# Designing a minibinder against an aldolase

A phenylalanine in a loop, flanked in the sequence by arginines, is the landmark of this site on 2,4-dihydroxyhept-2-ene-1,7-dioic acid aldolase from Alphaproteobacteria. The target chain may be just one domain of the enzyme.

Target sequence: MMLTAHVPTAQGSRYLQQLCKHWGHKFETECDAEKGVIAFPMGPIRLAAGADGLTVTIEPNEDADAERFKQVVAEHLDRFAFREAPLRFDWG

Starting binder, 71 residues: SSVADVIRFYERFRREMREYFKVLSSREATRVWVEMAQRFIREKRLSEEEIELLEKLAEAFDSELGLEGFQ

This is the structural model for those sequences.
């Protein structure tokens, strides 16, 4: 089941690249300035940056705690985004 | 304020929070980081260059500070 959040920010590309760089040390990742994919243990994370913000899509594995997955992603992004944190995650 | 102040803040934060991260939840540790960083920026009136350095240090937060259990 795919869960998507929209994150209003002017800095989406920067946070996307920061997250991909951070987890790229541990997990398989693909990343450019507009898109990222991270093979996270709880399930895939997909990120897309646009002018209006960052779209975060997670696909929790069958055994994964979806609320914890959301929280882990949000906490990492908030740490990078400390100037404007907390970010608003509009989970659909 | 100066680049040296930013580096000293980072080193102090890394050292002190390593012990706190052993007992704090990841949510609590994130809140502390954000609050301390925002306060530091305000109190020392950091320039954009100094804030950019602090942002780069945040990119290295888990990998350079040994906070991998903080995940």
């Amino acid at each position: 089941m795919m869960l998507t959040a929209h994150v209003p920010t002017a800095q989406g590309s920067r946070y996307l690249q920061q997250l991909c760089k951070h987890w790229g040390h541990k997990f398989e990742t693909e990343c450019d300035a507009e898109k990222g994919v991270i093979a996270f243990p709880m399930g895939p994370i997909r990120l897309a940056a646009g002018a209006d913000g960052l779209t975060v899509t997670i696909e929790p594995n069958e055994d994964a705690d979806a609320e914890r997955f959301k929280q882990v992603v949000a906490e990492h992004l908030d740490r990078f985004a400390f100037r404007e944190a907390p970010l608003r995650f509009d989970w659909g | 304020s100066s680049v040296a102040d930013v580096i000293r803040f980072y080193e102090r934060f890394r050292r002190e929070m390593r012990e706190y991260f052993k007992v704090l939840s990841s949510r609590e540790a994130t809140r502390v980081w954000v609050e301390m960083a925002q306060r530091f920026i305000r109190e020392k009136r950091l320039s954009e260059e100094e804030i950019e350095l602090l942002e780069k240090l945040a990119e290295a937060f888990d990998s350079e500070l040994g906070l991998e259990g903080f995940q």

Every structure and outcome here is a model's prediction, presumably a fair guess but never a measurement. Each round makes one change to the parent, the best design so far.

## 1. Arg27Trp

Q: Binder Arg27, in helix 2, hydrogen-bonds to target Glu75 through its backbone. What does Arg27Trp do?

A: The design ranks about the same, so the parent stays. Tryptophan keeps the bond and rests against Glu75, while binder Ala58 loses target Phe82. A backbone bond probably asks little of the side chain.

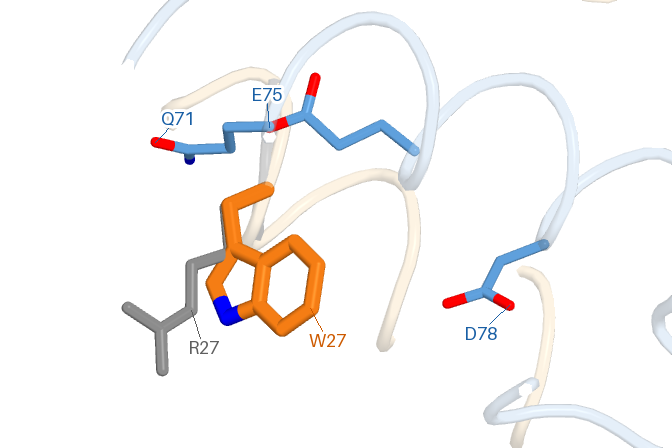
Arg27Trp near target Gln71, Glu75 and Asp78, with the old side chain gray, the new one orange and target residues blue. Each close-up shows one of several predicted models, with close polar atoms joined by dashes; the discussion ignores those that don't recur across predictions.

## 2. Glu59Met

Q: In helix 3, binder Glu59 hydrogen-bonds to target Gln18 and forms a salt bridge with Lys21. How does Glu59Met fare?

A: Predicted binding hardly moves, and the parent stands. Methionine lies against target Gln18, Lys21 and Phe80, with a backbone bond to His22, while binder Thr30 loses target Arg79. Gains and losses may cancel.

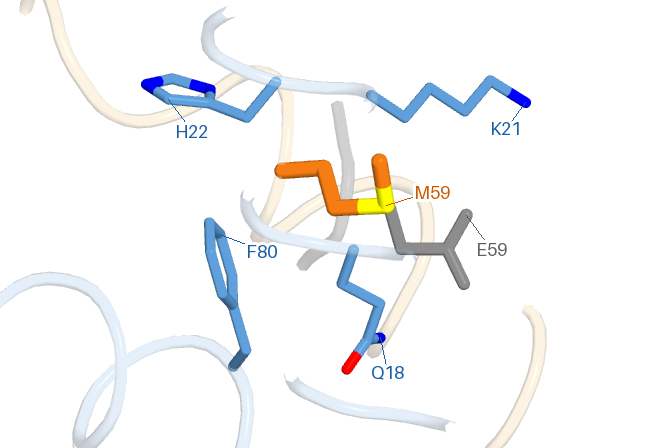
Glu59Met with target Gln18, Lys21, His22 and Phe80.

## 3. Gln38Asp

Q: Binder Gln38, in helix 2, hydrogen-bonds to the backbone of target Phe82 and Ala85. What follows from Gln38Asp?

A: The variant ranks far worse and is dropped. The model cannot place it reliably. Glutamine's amide can donate hydrogen bonds to backbone carbonyls, whereas a carboxylate cannot, which may explain the loss.

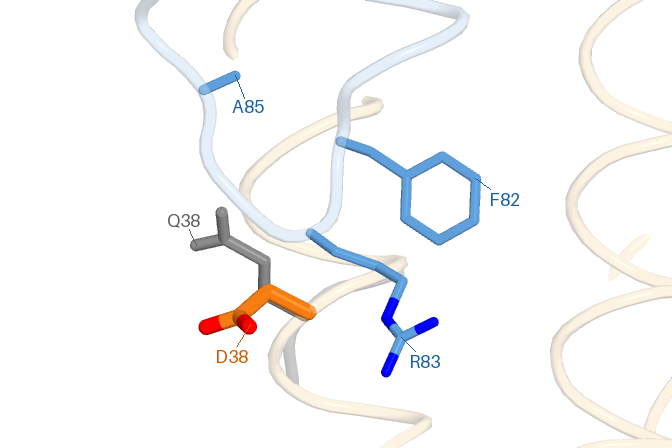
Gln38Asp with target Phe82, Arg83 and Ala85.

## 4. Glu55Lys

Q: Binder Glu55, in helix 3, forms salt bridges with target Arg14 and Arg83 and leans on Phe82. What does Glu55Lys bring?

A: It is predicted to weaken binding greatly and is discarded. No dependable pose emerges, plausibly because the arginines repel a positive charge.

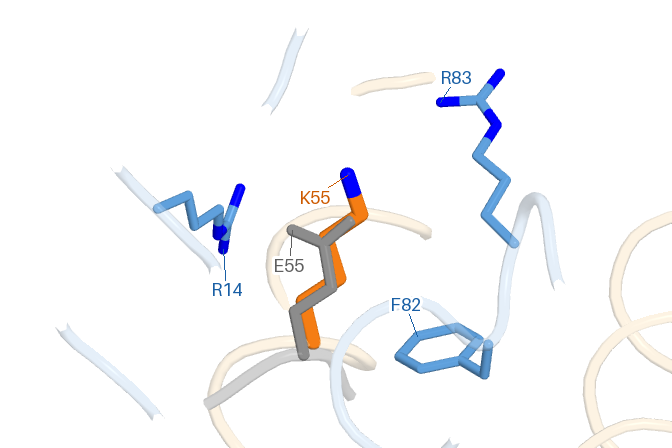
Glu55Lys with target Arg14, Phe82 and Arg83.

## 5. Gln38Glu

Q: Gln38Glu keeps the length of the binder side chain that bonds to the backbone of target Phe82 and Ala85. How does it compare?

A: This design is far less likely to bind, by the model, and is set aside. Its placement is again uncertain. Since both acids fare badly, the neutral, hydrogen-donating amide seems to matter, and length alone is not enough.

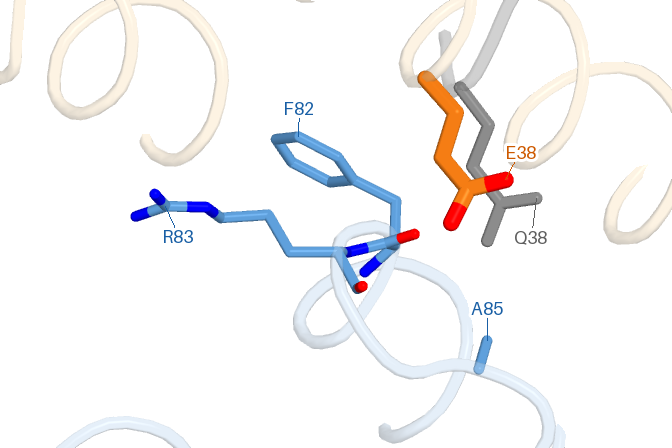
Gln38Glu with target Phe82, Arg83 and Ala85.

## 6. Val34Ala

Q: Binder Val34, in helix 2, sits against target Phe82 and Ala85. What is the effect of Val34Ala?

A: The modelled interface deteriorates, so valine stays. Alanine touches Phe82 but not Ala85, although binder Thr30 picks up target Asp78. The smaller side chain probably leaves a gap against the loop.

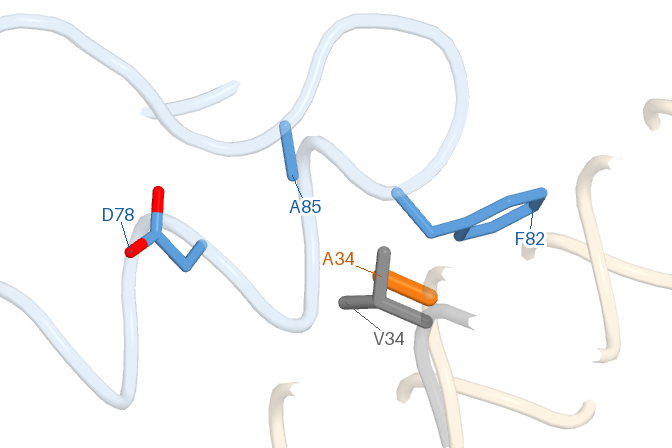
Val34Ala with target Asp78, Phe82 and Ala85.

## 7. Tyr20Val

Q: Binder Tyr20, in helix 1, has no lasting contact with the target. What comes of Tyr20Val?

A: The ranking is essentially unchanged, as is the parent. Valine also stays clear of the target, and the fold apparently tolerates it.

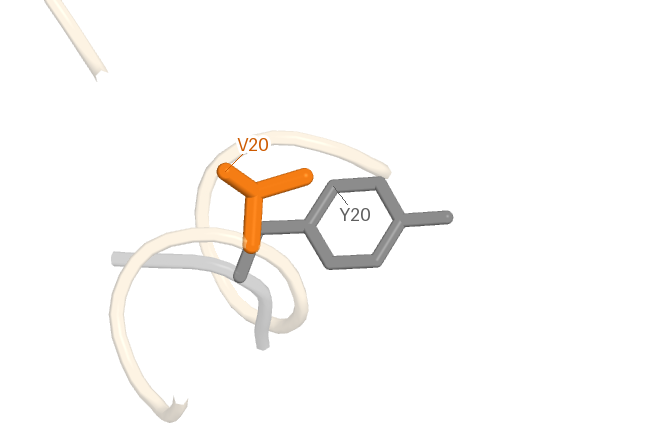
Tyr20Val, with no target residue near enough to draw.

## 8. Phe70Gln

Q: Phe70, in the binder's tail, only grazes target Arg79. Where does Phe70Gln leave the design?

A: It is expected to bind about as well, and is not adopted. Glutamine brushes target Arg68 instead, and neither fleeting contact seems to contribute much.

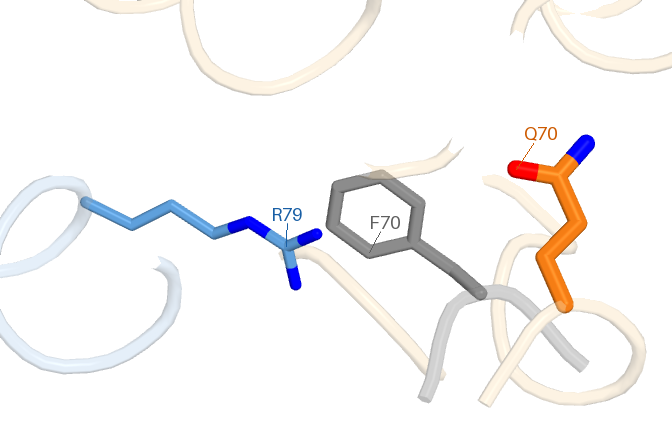
Phe70Gln near target Arg79.

## 9. Asp62Phe

Q: Binder Asp62, in helix 3, hydrogen-bonds to target His22 and His76 and forms a salt bridge with Arg79. What happens with Asp62Phe?

A: The change is predicted to strengthen binding and enters the parent. The ring settles on target Arg79 and Phe80, and the backbone bonds to His22. Binder Phe21 and Ser26 now engage Arg79 and binder Arg27 rests on target Glu75, though binder Ala58 loses target Phe82. A longer reach and a snugger fit around Arg79 may outweigh the lost polar bonds.

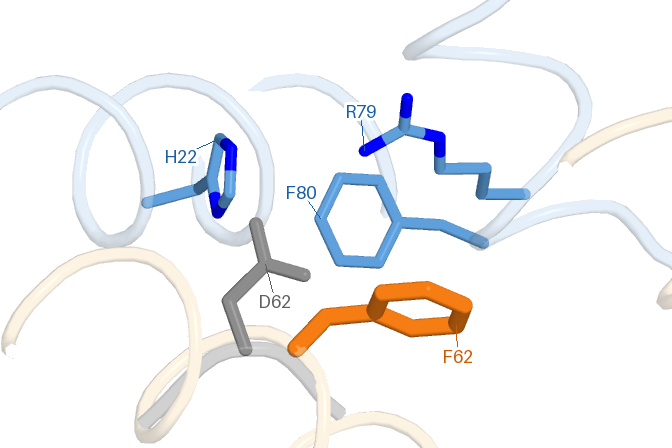
Asp62Phe with target His22, Arg79 and Phe80.

## 10. Thr30Lys

Q: Binder Thr30, in helix 2, nestles against target Glu75 and Arg79 and hydrogen-bonds to the latter. What does Thr30Lys do?

A: A far weaker binder is expected, so threonine remains. The model finds no convincing arrangement. Lysine is probably too long for this spot and brings a like charge up to Arg79.

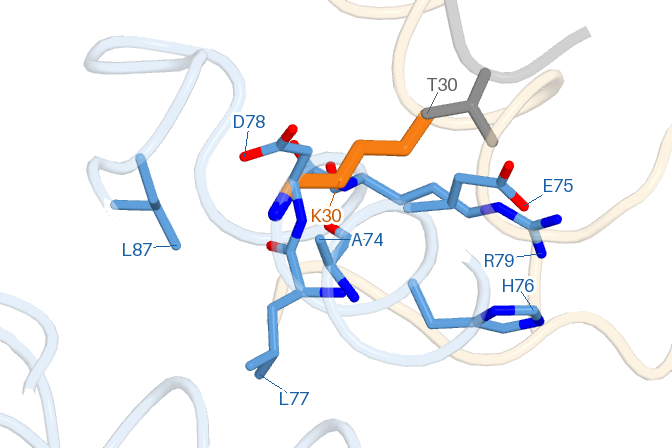
Thr30Lys with target Glu75, Asp78, Arg79 and neighbouring residues.

## 11. Glu55Asp

Q: Binder Glu55 pairs with target Arg14 and Arg83 and touches Phe82. How does Glu55Asp, one carbon shorter, fare?

A: The modelled interface improves greatly, and this becomes the parent. Aspartate keeps target Arg14 and Phe82, gives up Arg83 and hydrogen-bonds to Gln18. Binder Glu52 now bridges to both arginines, and binder Ile51 reaches Phe82.

The shorter acid may let helix 3 seat better while preserving the charge that lysine reversed. Round 9's new contacts from binder Ser26, Arg27 and the Phe62 backbone disappear.

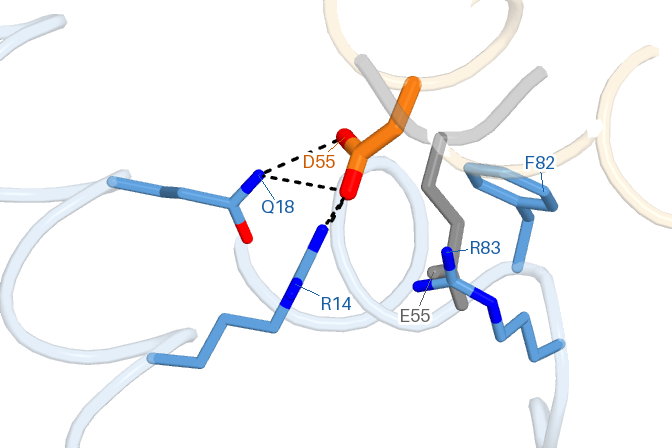
Glu55Asp with target Arg14, Gln18, Phe82 and Arg83.

## 12. Ser63Lys

Q: Binder Ser63, in helix 3, skims target His22 and His25. What results from Ser63Lys?

A: The two designs rank about level, and serine stays. Lysine merely brushes His22, so it probably adds little. Binder Arg27 regains target Glu75, while target Arg83 swaps a salt bridge with binder Glu48 for contact with Asp55.

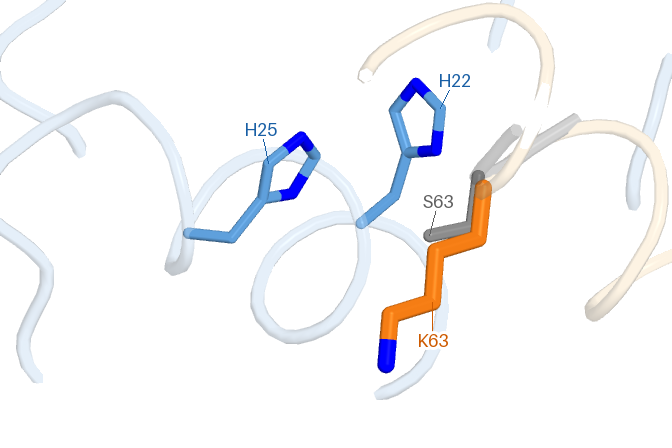
Ser63Lys with target His22 and His25.

## 13. Gly66Phe

Q: Binder Gly66, late in helix 3, makes a backbone hydrogen bond to target Lys26. What does Gly66Phe bring?

A: The design ranks better, and the change is carried forward. The bond survives, and the ring lies against target His22, Trp23, His25, Lys26 and Phe27, presumably covering a largely aromatic patch that glycine left bare. Binder Ser63 bonds to His25 and binder Arg27 rests on target Glu75, while binder Glu52 loses target Arg83.

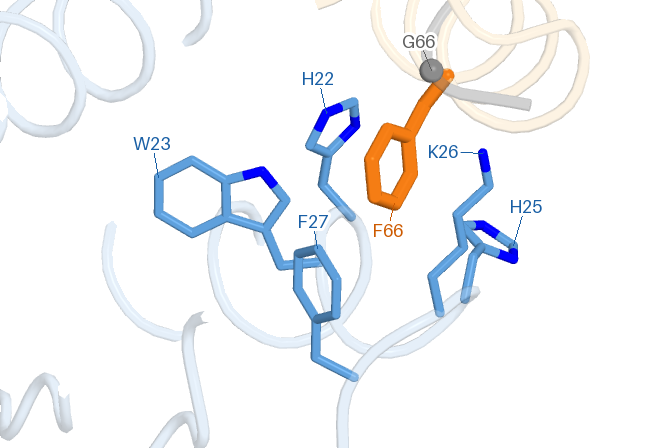
Gly66Phe with target His22, Trp23, His25, Lys26 and Phe27.

## 14. Phe62Glu

Q: In the current parent, binder Phe62 rests on target Arg79. What follows from Phe62Glu?

A: By the model, binding is about as likely as before, so phenylalanine stays. Glutamate forms a salt bridge with Arg79 and touches target Phe80, while binder Trp33 and Ile51 lose target Phe82 and binder Arg27 loses target Glu75. A ring is apparently optional here, and aspartate's drawback may have been its shortness rather than its charge.

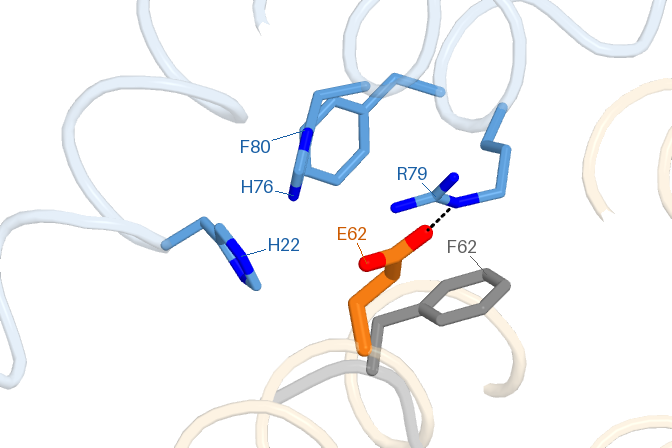
Phe62Glu with target His22, His76, Arg79 and Phe80.

## 15. Phe66Trp

Q: Binder Phe66 covers target His22, Trp23, His25, Lys26 and Phe27. How does Phe66Trp compare?

A: Predicted binding holds steady, and the parent is retained. Tryptophan covers the same patch and adds a bond to the His22 backbone, but binder Ser63 and Arg27 lose their partners. Either ring seems sufficient.

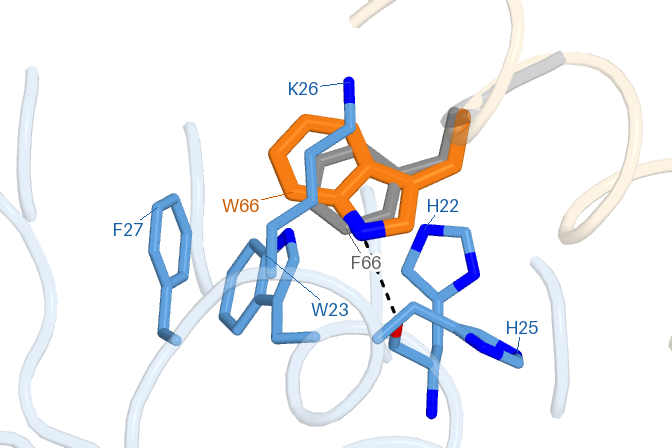
Phe66Trp with target His22, Trp23, His25, Lys26 and Phe27.

## 16. Glu59Leu

Q: Binder Glu59 now only grazes target Gln18, Lys21 and Phe80. What is the effect of Glu59Leu?

A: The modelled interface is about as good, and glutamate remains. Leucine rests on Phe80, binder Ser63 switches from target His25 to His22, and binder Ile51 loses target Phe82. As with methionine, the position looks permissive.

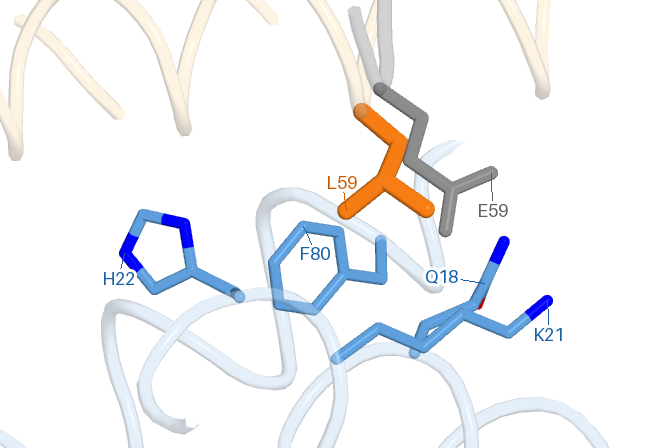
Glu59Leu with target Gln18, Lys21, His22 and Phe80.

## 17. Phe21Asp

Q: Binder Phe21, in helix 1, lies against target Arg79. What happens with Phe21Asp?

A: It ranks far worse and is rejected. Aspartate makes no lasting target contact. Binder Thr30, Leu54 and Ser63 lose target Glu75, Phe82 and His25 respectively, though binder Ser26 bonds to Arg79. The ring may both support Arg79 and brace the binder's helices, which a small acid could not do.

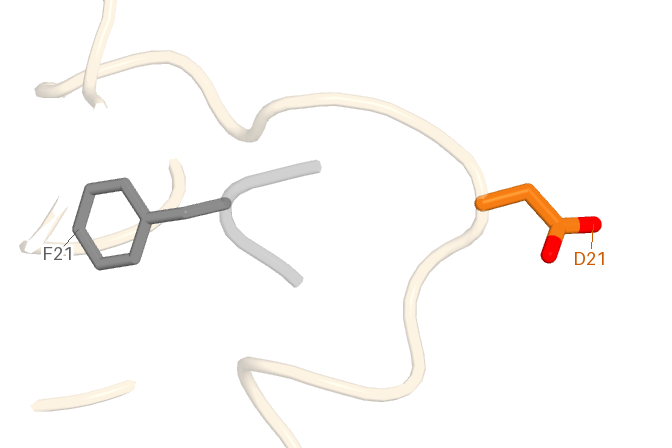
Phe21Asp, with no target residue near enough to draw.

## What this target wants

The best design combines Glu55Asp/Asp62Phe/Gly66Phe. It ranks far better than the start, and the model is confident in its interface.

Final sequence: SSVADVIRFYERFRREMREYFKVLSSREATRVWVEMAQRFIREKRLSEEEIELLDKLAEAFFSELFLEGFQ

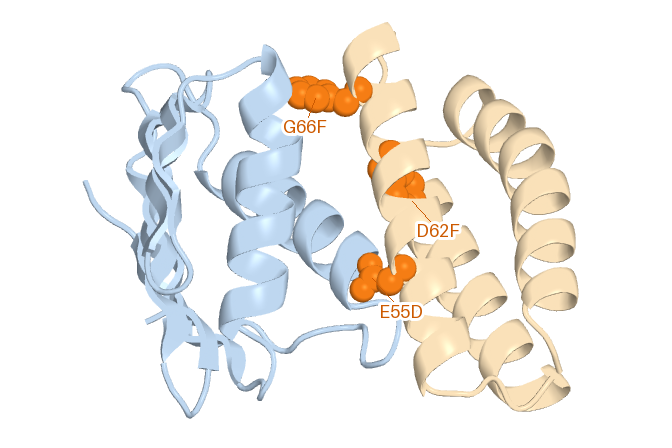
The final complex, with the target pale blue, the binder pale orange and side chains that differ from the start as orange spheres.

The predictions favor enclosing target Phe82 with binder Trp33, Ala37, Ile41, Ile51 and Leu54. Alongside them, binder Gln38 offers an amide to the loop's backbone, and Val34 has the bulk to reach target Ala85. The target's Arg14 and Arg83 are met by binder acids at 48, 52 and 55, with aspartate preferred at 55.

Around target Arg79, the model favors the binder's compact Thr30, the ring of Phe21, and phenylalanine or glutamate at 62. The target patch around Trp23 suits an aromatic side chain at binder position 66. Binder positions 20, 27, 59, 63 and 70 tolerate the changes tried.

In the binder, the predictions argue against lysine at 30 or 55, an acid at 38, aspartate at 21 and alanine at 34.